The target is a 4'-phosphopantetheinyl transferase superfamily protein from Bacteroidota, possibly just one domain of it: MVYNGIRKPFLECQTYNISISHSHDLTSVLLSSKHKVGIDLEYMSHQIHRVAHKFINEKEYITSDAGLQRLHLYIHWCAKEALYKICDKQDINFKQNLTILPFEVASEGTITGYVDNRFGHDEFLLHYSTYDGYVIVWCKK

The starting binder is a nanobody: QVQLVESGGGLVQPGRSLRLSCAASGYTLSKYYVAWYRQAPGKQRELVASISKAGTTFYADSVKGRFTISRDNGKNTVYLQMNSLKPEDTAVYYCNVNKFDYWGQGTQVTVSS

Predicted starting complex, target first:
Amino acid sequence: MVYNGIRKPFLECQTYNISISHSHDLTSVLLSSKHKVGIDLEYMSHQIHRVAHKFINEKEYITSDAGLQRLHLYIHWCAKEALYKICDKQDINFKQNLTILPFEVASEGTITGYVDNRFGHDEFLLHYSTYDGYVIVWCKK
Amino acid sequence: QVQLVESGGGLVQPGRSLRLSCAASGYTLSKYYVAWYRQAPGKQRELVASISKAGTTFYADSVKGRFTISRDNGKNTVYLQMNSLKPEDTAVYYCNVNKFDYWGQGTQVTVSS
Repeated sequence: MVYNGIRKPFLECQTYNISISHSHDLTSVLLSSKHKVGIDLEYMSHQIHRVAHKFINEKEYITSDAGLQRLHLYIHWCAKEALYKICDKQDINFKQNLTILPFEVASEGTITGYVDNRFGHDEFLLHYSTYDGYVIVWCKK
Repeated sequence: QVQLVESGGGLVQPGRSLRLSCAASGYTLSKYYVAWYRQAPGKQRELVASISKAGTTFYADSVKGRFTISRDNGKNTVYLQMNSLKPEDTAVYYCNVNKFDYWGQGTQVTVSS
């Protein structure tokens, strides 16, 4: 859900988990009263293939289809940003500690990510979608 | 103590078939994502095929239609059936469970006349 301003907490008697992401002209906000959440929104404006070697590891698969490769990379990047946020940014190197399991790229879908660091091994279900040159990925715990 | 053992490699002529096995001890493979990777000399290790906990399979573009990954939960084993082998398939093949960052010795597959 996109909101036209800063999302304030609900009433003082309730506590919500929140994740916010802003890119280009859009802001995304994810709220949950029960679950810890992470969201990332990215406008696909950069040459992400030039930096892919910094965040893609050998267990991950990037399609050889030249027409889909950029989108595939952005989904990986957004997924790793969402994981980074939901894990409170602790002891995480995108290439070494985060792995997105291989998937066939599409305009939307559900993918699996792992966080593996000194705190242990956690598996996350992530949801991605695309909109008007943006990629959005979110997850909950 | 967890161990994954790859086997079934060998020397074969182009066009022939091999079946690789990934067997686990001390560990239940059916509860985890399992994948086959391969590494040719001088090249990076690359994904070949994977199978999810739910049985969903994925194949790299270079092997689609020729290779089949499967799981036998009764034997705690994952298989890679490799048909129509090409010289380009020559590599050491590894199985991996993405829960652990561990790589064994692998099994050599050589496709040569």

The site combines target loop residues, including Glu58, Lys59, Tyr61 and Leu101 through Glu104, with the strand residues Tyr114, His121 and Glu123. The nanobody meets it with both its framework and its three variable loops, CDR1, CDR2 and CDR3. Numbering runs sequentially along each chain and follows no antibody scheme.

All structures here are models, and the binding effects estimated from them have not been tested experimentally. Each mutant is made from, and compared with, the best design so far, called the template.

What does K99L do in CDR3? Predicted affinity falls. The binder's Lys99 rests against target His121, while the leucine mutant cannot be placed reliably on the target. Leucine is shorter and has no polar tip, so the loss may reflect reach, polarity or both.

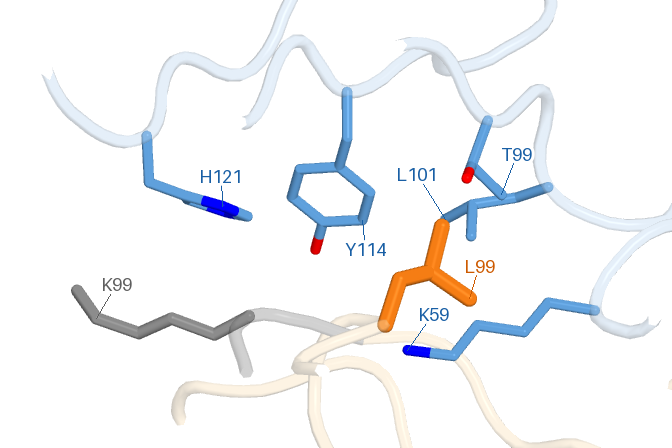
K99L is overlaid on the template's pose, with the old side chain gray, the new one orange and target residues, including Tyr114 and His121, blue. Here and below, any dashes link polar atoms that lie close in one sampled model; a bond that most other predictions lack is treated as absent in the text.

How does N96K, also in CDR3, fare? It underperforms in silico. The binder's Asn96 only grazes target Lys59, and the mutant's binding geometry is uncertain. Bringing another positive charge near that lysine could be unfavorable, though no modeled contact confirms this.

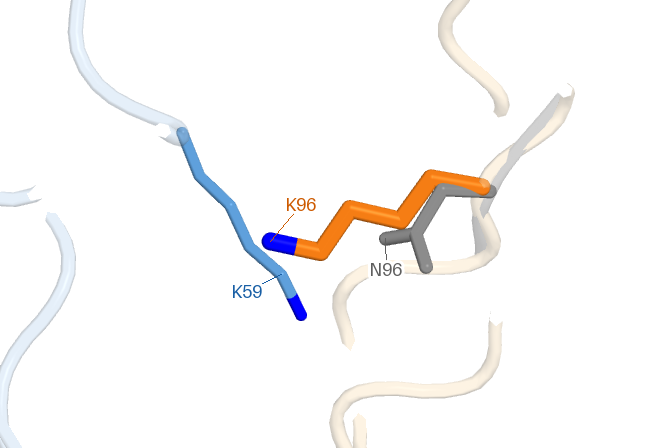
N96K is superimposed on the template's pose beside target Lys59.

What happens with N98L in the same loop? Predicted affinity rises sharply, and this mutant becomes the template. The binder's Asn98 lies against target Tyr114; Leu98 keeps that contact and also reaches target Lys59 and Thr99. A branched hydrocarbon probably suits these neighbors better than an amide, since the tyrosine ring, the threonine methyl group and the lysine stalk all offer nonpolar surface.

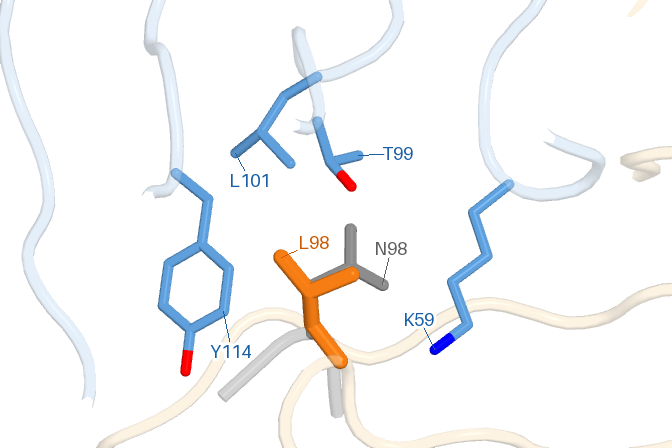
N98L is shown among target Lys59, Thr99, Leu101 and Tyr114.

What is the effect of F58P in CDR2? It is predicted to weaken binding greatly. The binder's Phe58 lies across target Tyr61, Pro102, Phe103 and Glu104, and with proline no dependable arrangement emerges. Proline cannot supply the same broad aromatic face, and it may also distort the backbone.

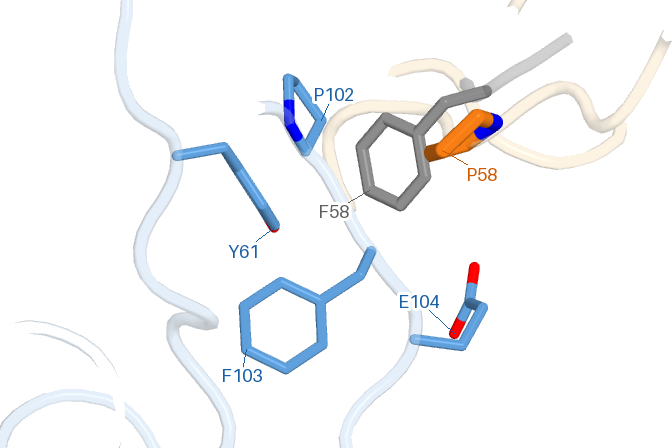
F58P appears with target Tyr61, Pro102, Phe103 and Glu104.

How does the CDR3 mutation N96S compare with the template? It underperforms by a wide margin in silico. Both asparagine and serine merely brush target Lys59, so the contacts do not explain the result. Since lysine also loses here, the binder's Asn96 may help shape its own loop.

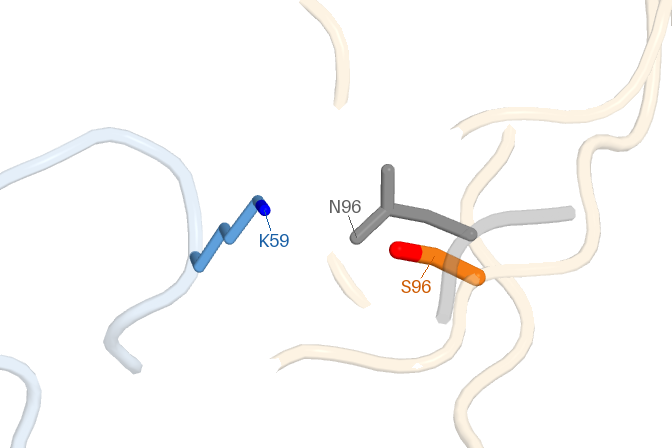
N96S is shown next to target Lys59.

What follows from L98F? Predicted affinity falls. The binder's Phe98 retains leucine's contacts with target Lys59 and Thr99 but trades Tyr114 for Leu101, while binder Lys99 now leans on Tyr114. Both leucine and phenylalanine are hydrophobic, which suggests that size and shape matter at this spot too.

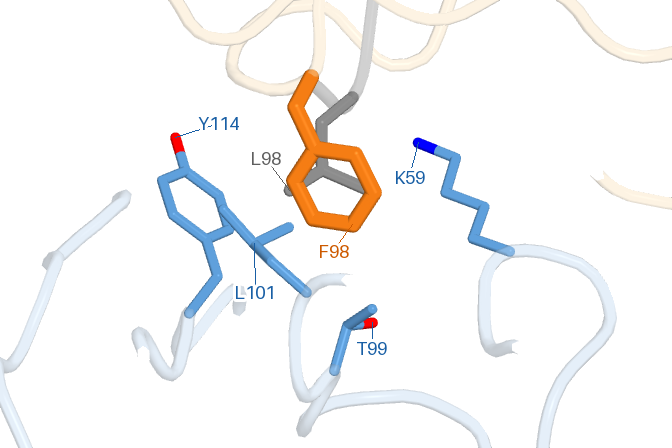
L98F is drawn with target Lys59, Thr99, Leu101 and Tyr114.

What does a positive charge in CDR2, F58K, do? Predicted affinity drops steeply. The template's Phe58 covers target Tyr61 and the stretch from Pro102 to Glu104, whereas the mutant has no trustworthy placement. Lysine might in principle pair with target Glu104, but that possibility apparently cannot make up for the ring's packing.

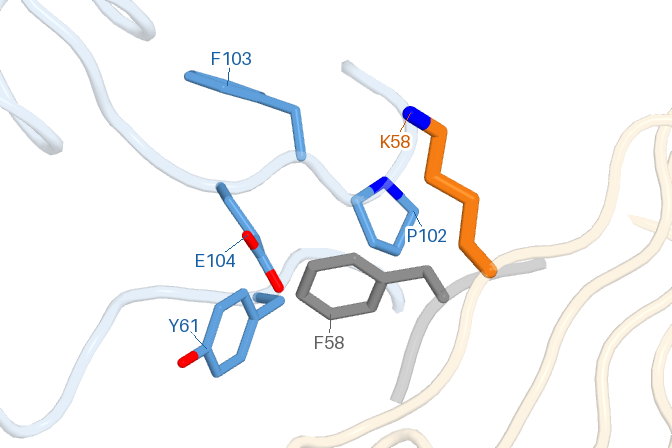
F58K is seen beside target Tyr61, Pro102, Phe103 and Glu104.

How does Y33E in CDR1 turn out? It is predicted to weaken binding severely. The binder's Tyr33 sits against target Leu101 and Pro102; with glutamate, the model of the complex is unreliable. These nonpolar side chains offer a carboxylate little in return for shedding its water, a likely source of the penalty.

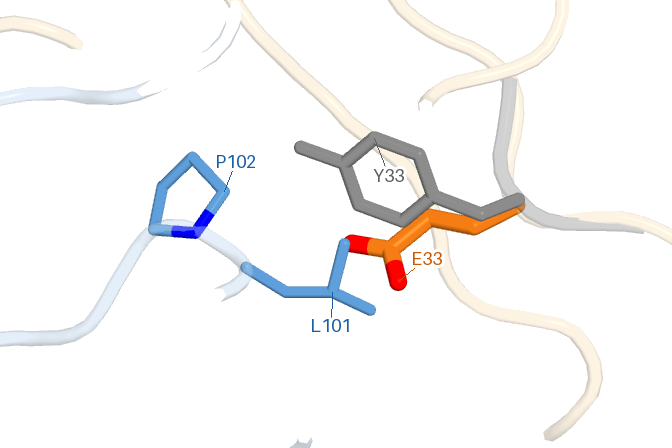
Y33E is laid onto the template's pose near target Leu101 and Pro102.

And the opposite charge, Y33K? This mutant also falls far behind the template in silico. It gives up the ring that meets target Leu101 and Pro102, and its own contacts cannot be assigned with confidence. Losses with either charge point to a need for nonpolar packing here.

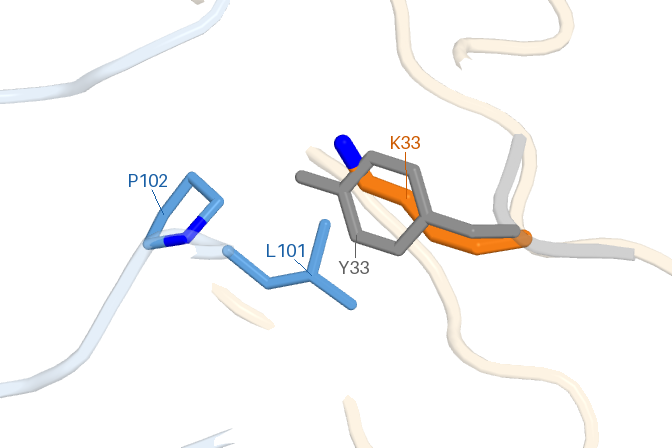
Y33K is overlaid on the template's pose with target Leu101 and Pro102.

What comes of F58R? Predicted affinity falls a long way. No convincing arrangement replaces the fit of binder Phe58 against target Tyr61 and Pro102 through Glu104. Arginine has a flat end group that can stack on rings, but its charge and flexibility probably make it a poor stand-in for phenylalanine.

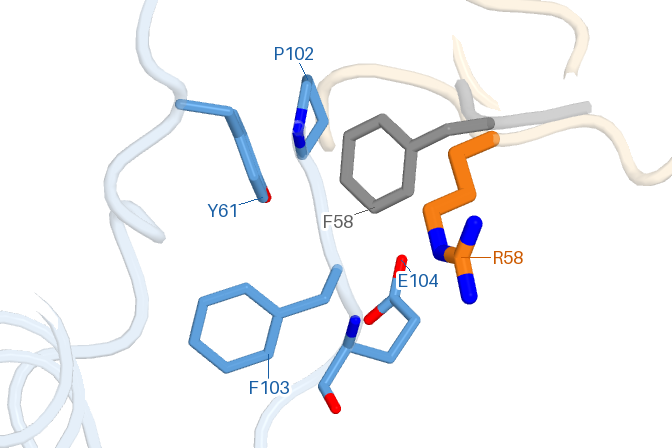
F58R is pictured with target Tyr61, Pro102, Phe103 and Glu104.

How does the design respond to L98K? The mutation is predicted to weaken binding substantially. The binder's Leu98 nestles against target Lys59, Thr99 and Tyr114, while the mutant's position on the target is unresolved. Lysine plausibly spoils that compact packing and puts a like charge close to target Lys59.

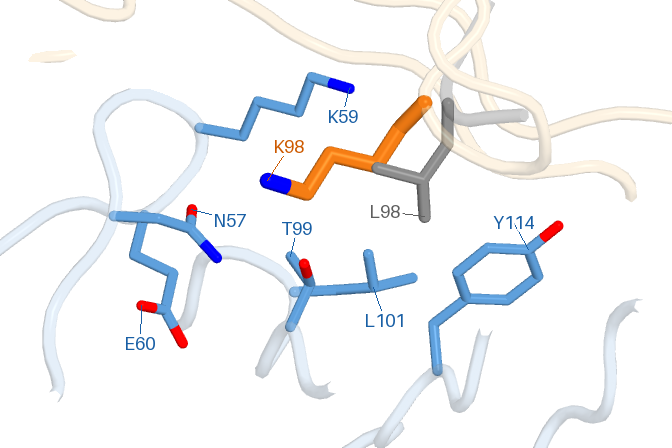
L98K is superimposed on the template's pose amid target residues including Lys59, Thr99 and Tyr114.

What does K99R, which preserves a CDR3 charge, change? Predicted affinity rises, and K99R joins N98L in the template. Like lysine, the binder's Arg99 rests against target His121, but it also forms a hydrogen bond to it. Elsewhere, binder Trp103 loses its packing against target Lys59. The new bond, perhaps made possible by arginine's longer reach and broader polar tip, seems to outweigh that loss.

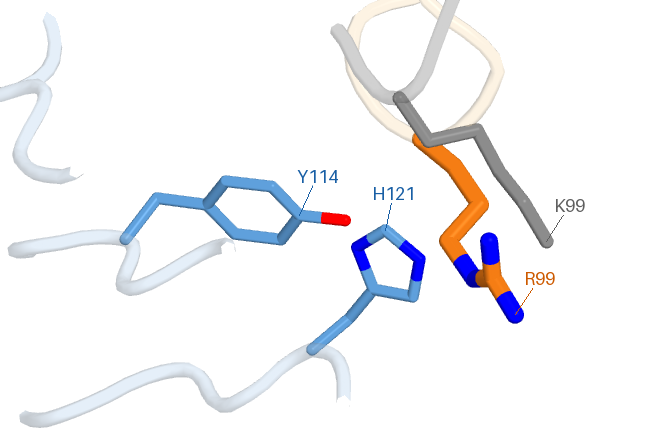
K99R is shown with target Tyr114 and His121.

How does a different aromatic residue, F58W, perform? It underperforms heavily in silico. The binder's Trp58 still touches target Tyr61 and Pro102 but lacks phenylalanine's contacts with Phe103 and Glu104. The framework is affected as well: binder Leu47 and Ala60 no longer press against target Tyr61, and binder Asp61 loses its backbone hydrogen bond to that residue. The larger ring appears to unsettle the whole cluster.

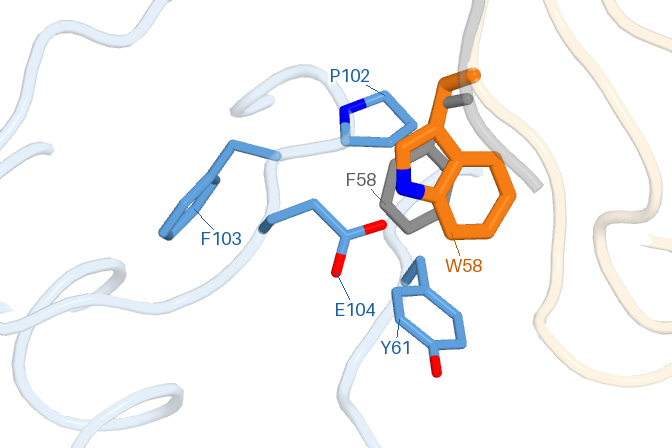
F58W is drawn against target Tyr61, Pro102, Phe103 and Glu104.

What about an acidic residue there, F58D? Predicted affinity falls sharply. The binder loses the ring that spans target Tyr61 and Pro102 through Glu104, and the resulting complex is too uncertain to interpret. Aspartate is probably too short and polar for this surface, and target Glu104 may repel it.

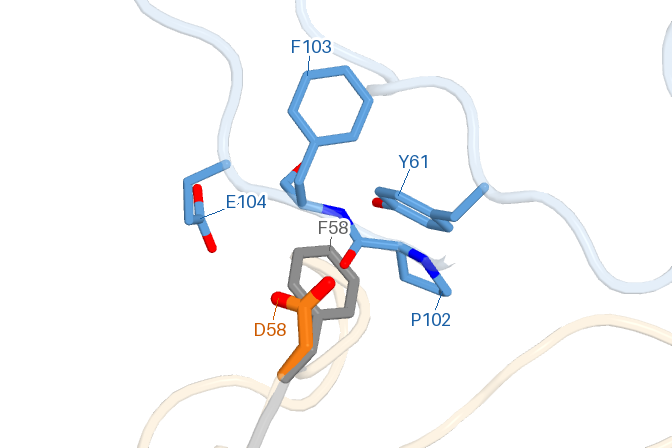
F58D is laid onto the template's pose by target Tyr61, Pro102, Phe103 and Glu104.

What happens when L98G removes a side chain? Binding is predicted to weaken greatly. In the current template, Leu98 fits against target Lys59 and Tyr114, whereas Gly98 only skims Tyr114 and His121. Binder Trp103 regains its contact with target Lys59, but binder Asp61 stops packing against target Tyr61. Lost nonpolar bulk is the likely cause, possibly compounded by a floppier CDR3.

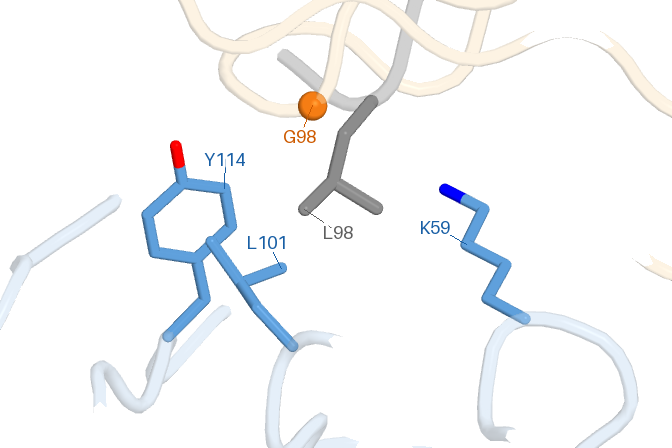
L98G appears with target Lys59, Leu101 and Tyr114.

What does S52F do in CDR2? It outperforms the template in silico and is carried forward with N98L and K99R. The binder's Ser52 has no consistent contact with the target, while Phe52 reaches target Leu101. The ring probably helps by covering more of the hydrophobic patch that binder Tyr33 already touches.

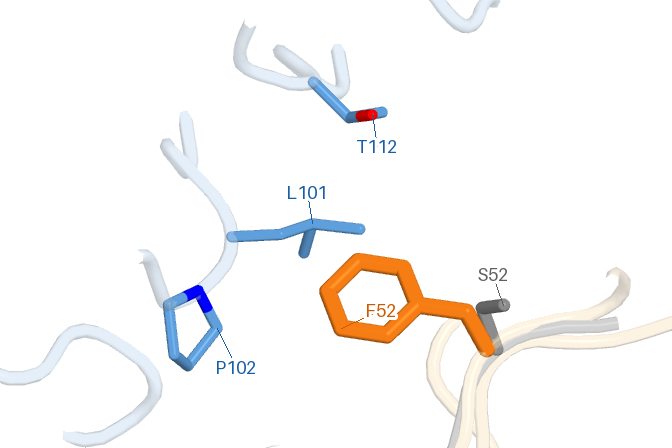
S52F is shown near target Leu101, Pro102 and Thr112.

How does Y33D fare in CDR1? Predicted affinity plunges. Binder Tyr33 lies on target Leu101 and Pro102 in the template, but the aspartate mutant yields no credible bound arrangement. As with glutamate and lysine, the likely problem is a charged group replacing a ring on a nonpolar surface.

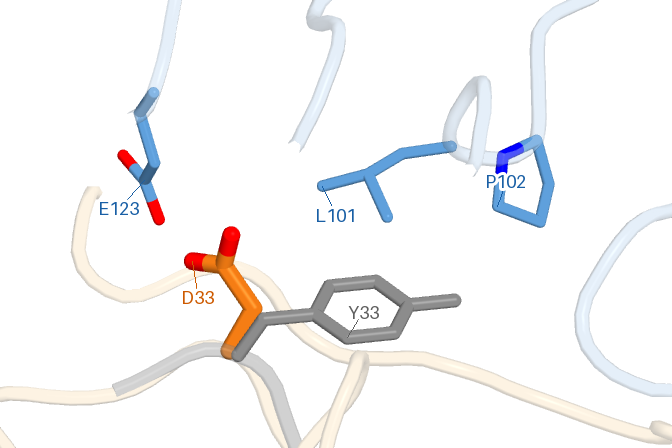
Y33D is overlaid on the template's pose with target Leu101, Pro102 and Glu123.

What is the effect of R99H? Predicted affinity is essentially unchanged, so the template keeps arginine. The binder's His99 still lies against target His121, but its hydrogen bond goes to target Tyr114, where arginine's goes to His121. One polar interaction seems to substitute for the other, and because histidine is often neutral, a full positive charge may be unnecessary.

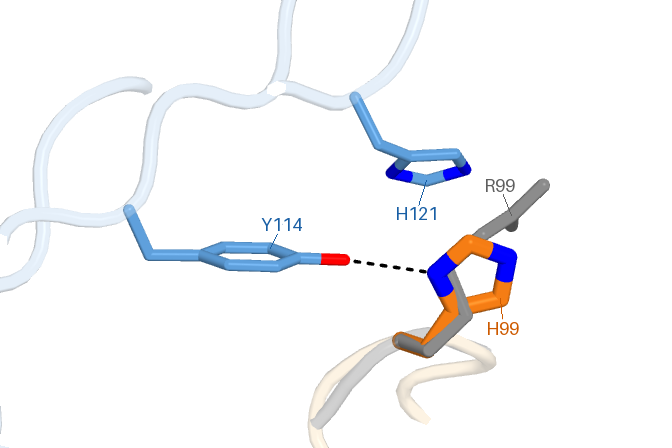
R99H is drawn beside target Tyr114 and His121.

The best design overall is S52F+N98L+K99R, which far outperforms the starting nanobody in silico and has a confidently modeled interface: QVQLVESGGGLVQPGRSLRLSCAASGYTLSKYYVAWYRQAPGKQRELVASIFKAGTTFYADSVKGRFTISRDNGKNTVYLQMNSLKPEDTAVYYCNVLRFDYWGQGTQVTVSS

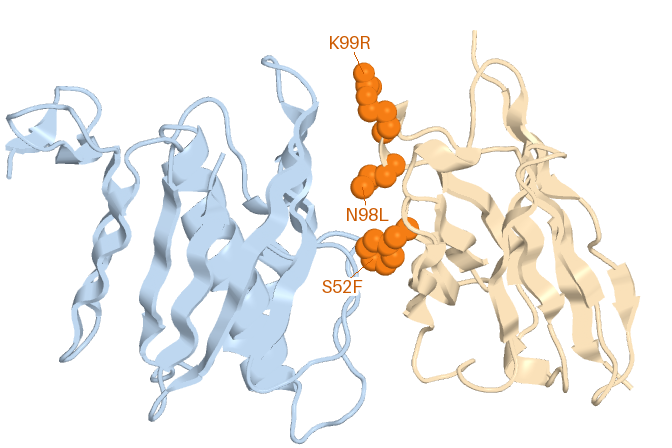
The final complex is shown whole, with the target pale blue, the binder pale orange and the side chains that differ from the start as orange spheres.

Against this target, the predictions favor well-fitted hydrophobic side chains supported by polar contacts. On the binder, that means Phe58 across target Tyr61 and Pro102 through Glu104, Tyr33 on target Leu101 and Pro102, and Phe52 adding cover on Leu101. In CDR3 they favor a medium-sized aliphatic residue, Leu98, against target Lys59 and Tyr114. Binder position 99 does best with a side chain that both touches target His121 and makes a hydrogen bond in that area, as arginine and histidine do.

The final model also retains salt bridges from binder Arg45, Lys53, Lys64 and Asp101 to target Glu58, Glu123, Glu104 and Lys59, respectively, and binder Asp61 forms hydrogen bonds with target Tyr61, Thr63 and Ser64. No mutant tests these binder positions, so their individual worth is unknown.

The predictions disfavor charge at binder positions 33 and 58, proline or the bulkier tryptophan at 58, and leucine at 99. They also argue against exchanging Leu98 for glycine, lysine or phenylalanine, and against replacing Asn96 with lysine or serine, however little it touches the target.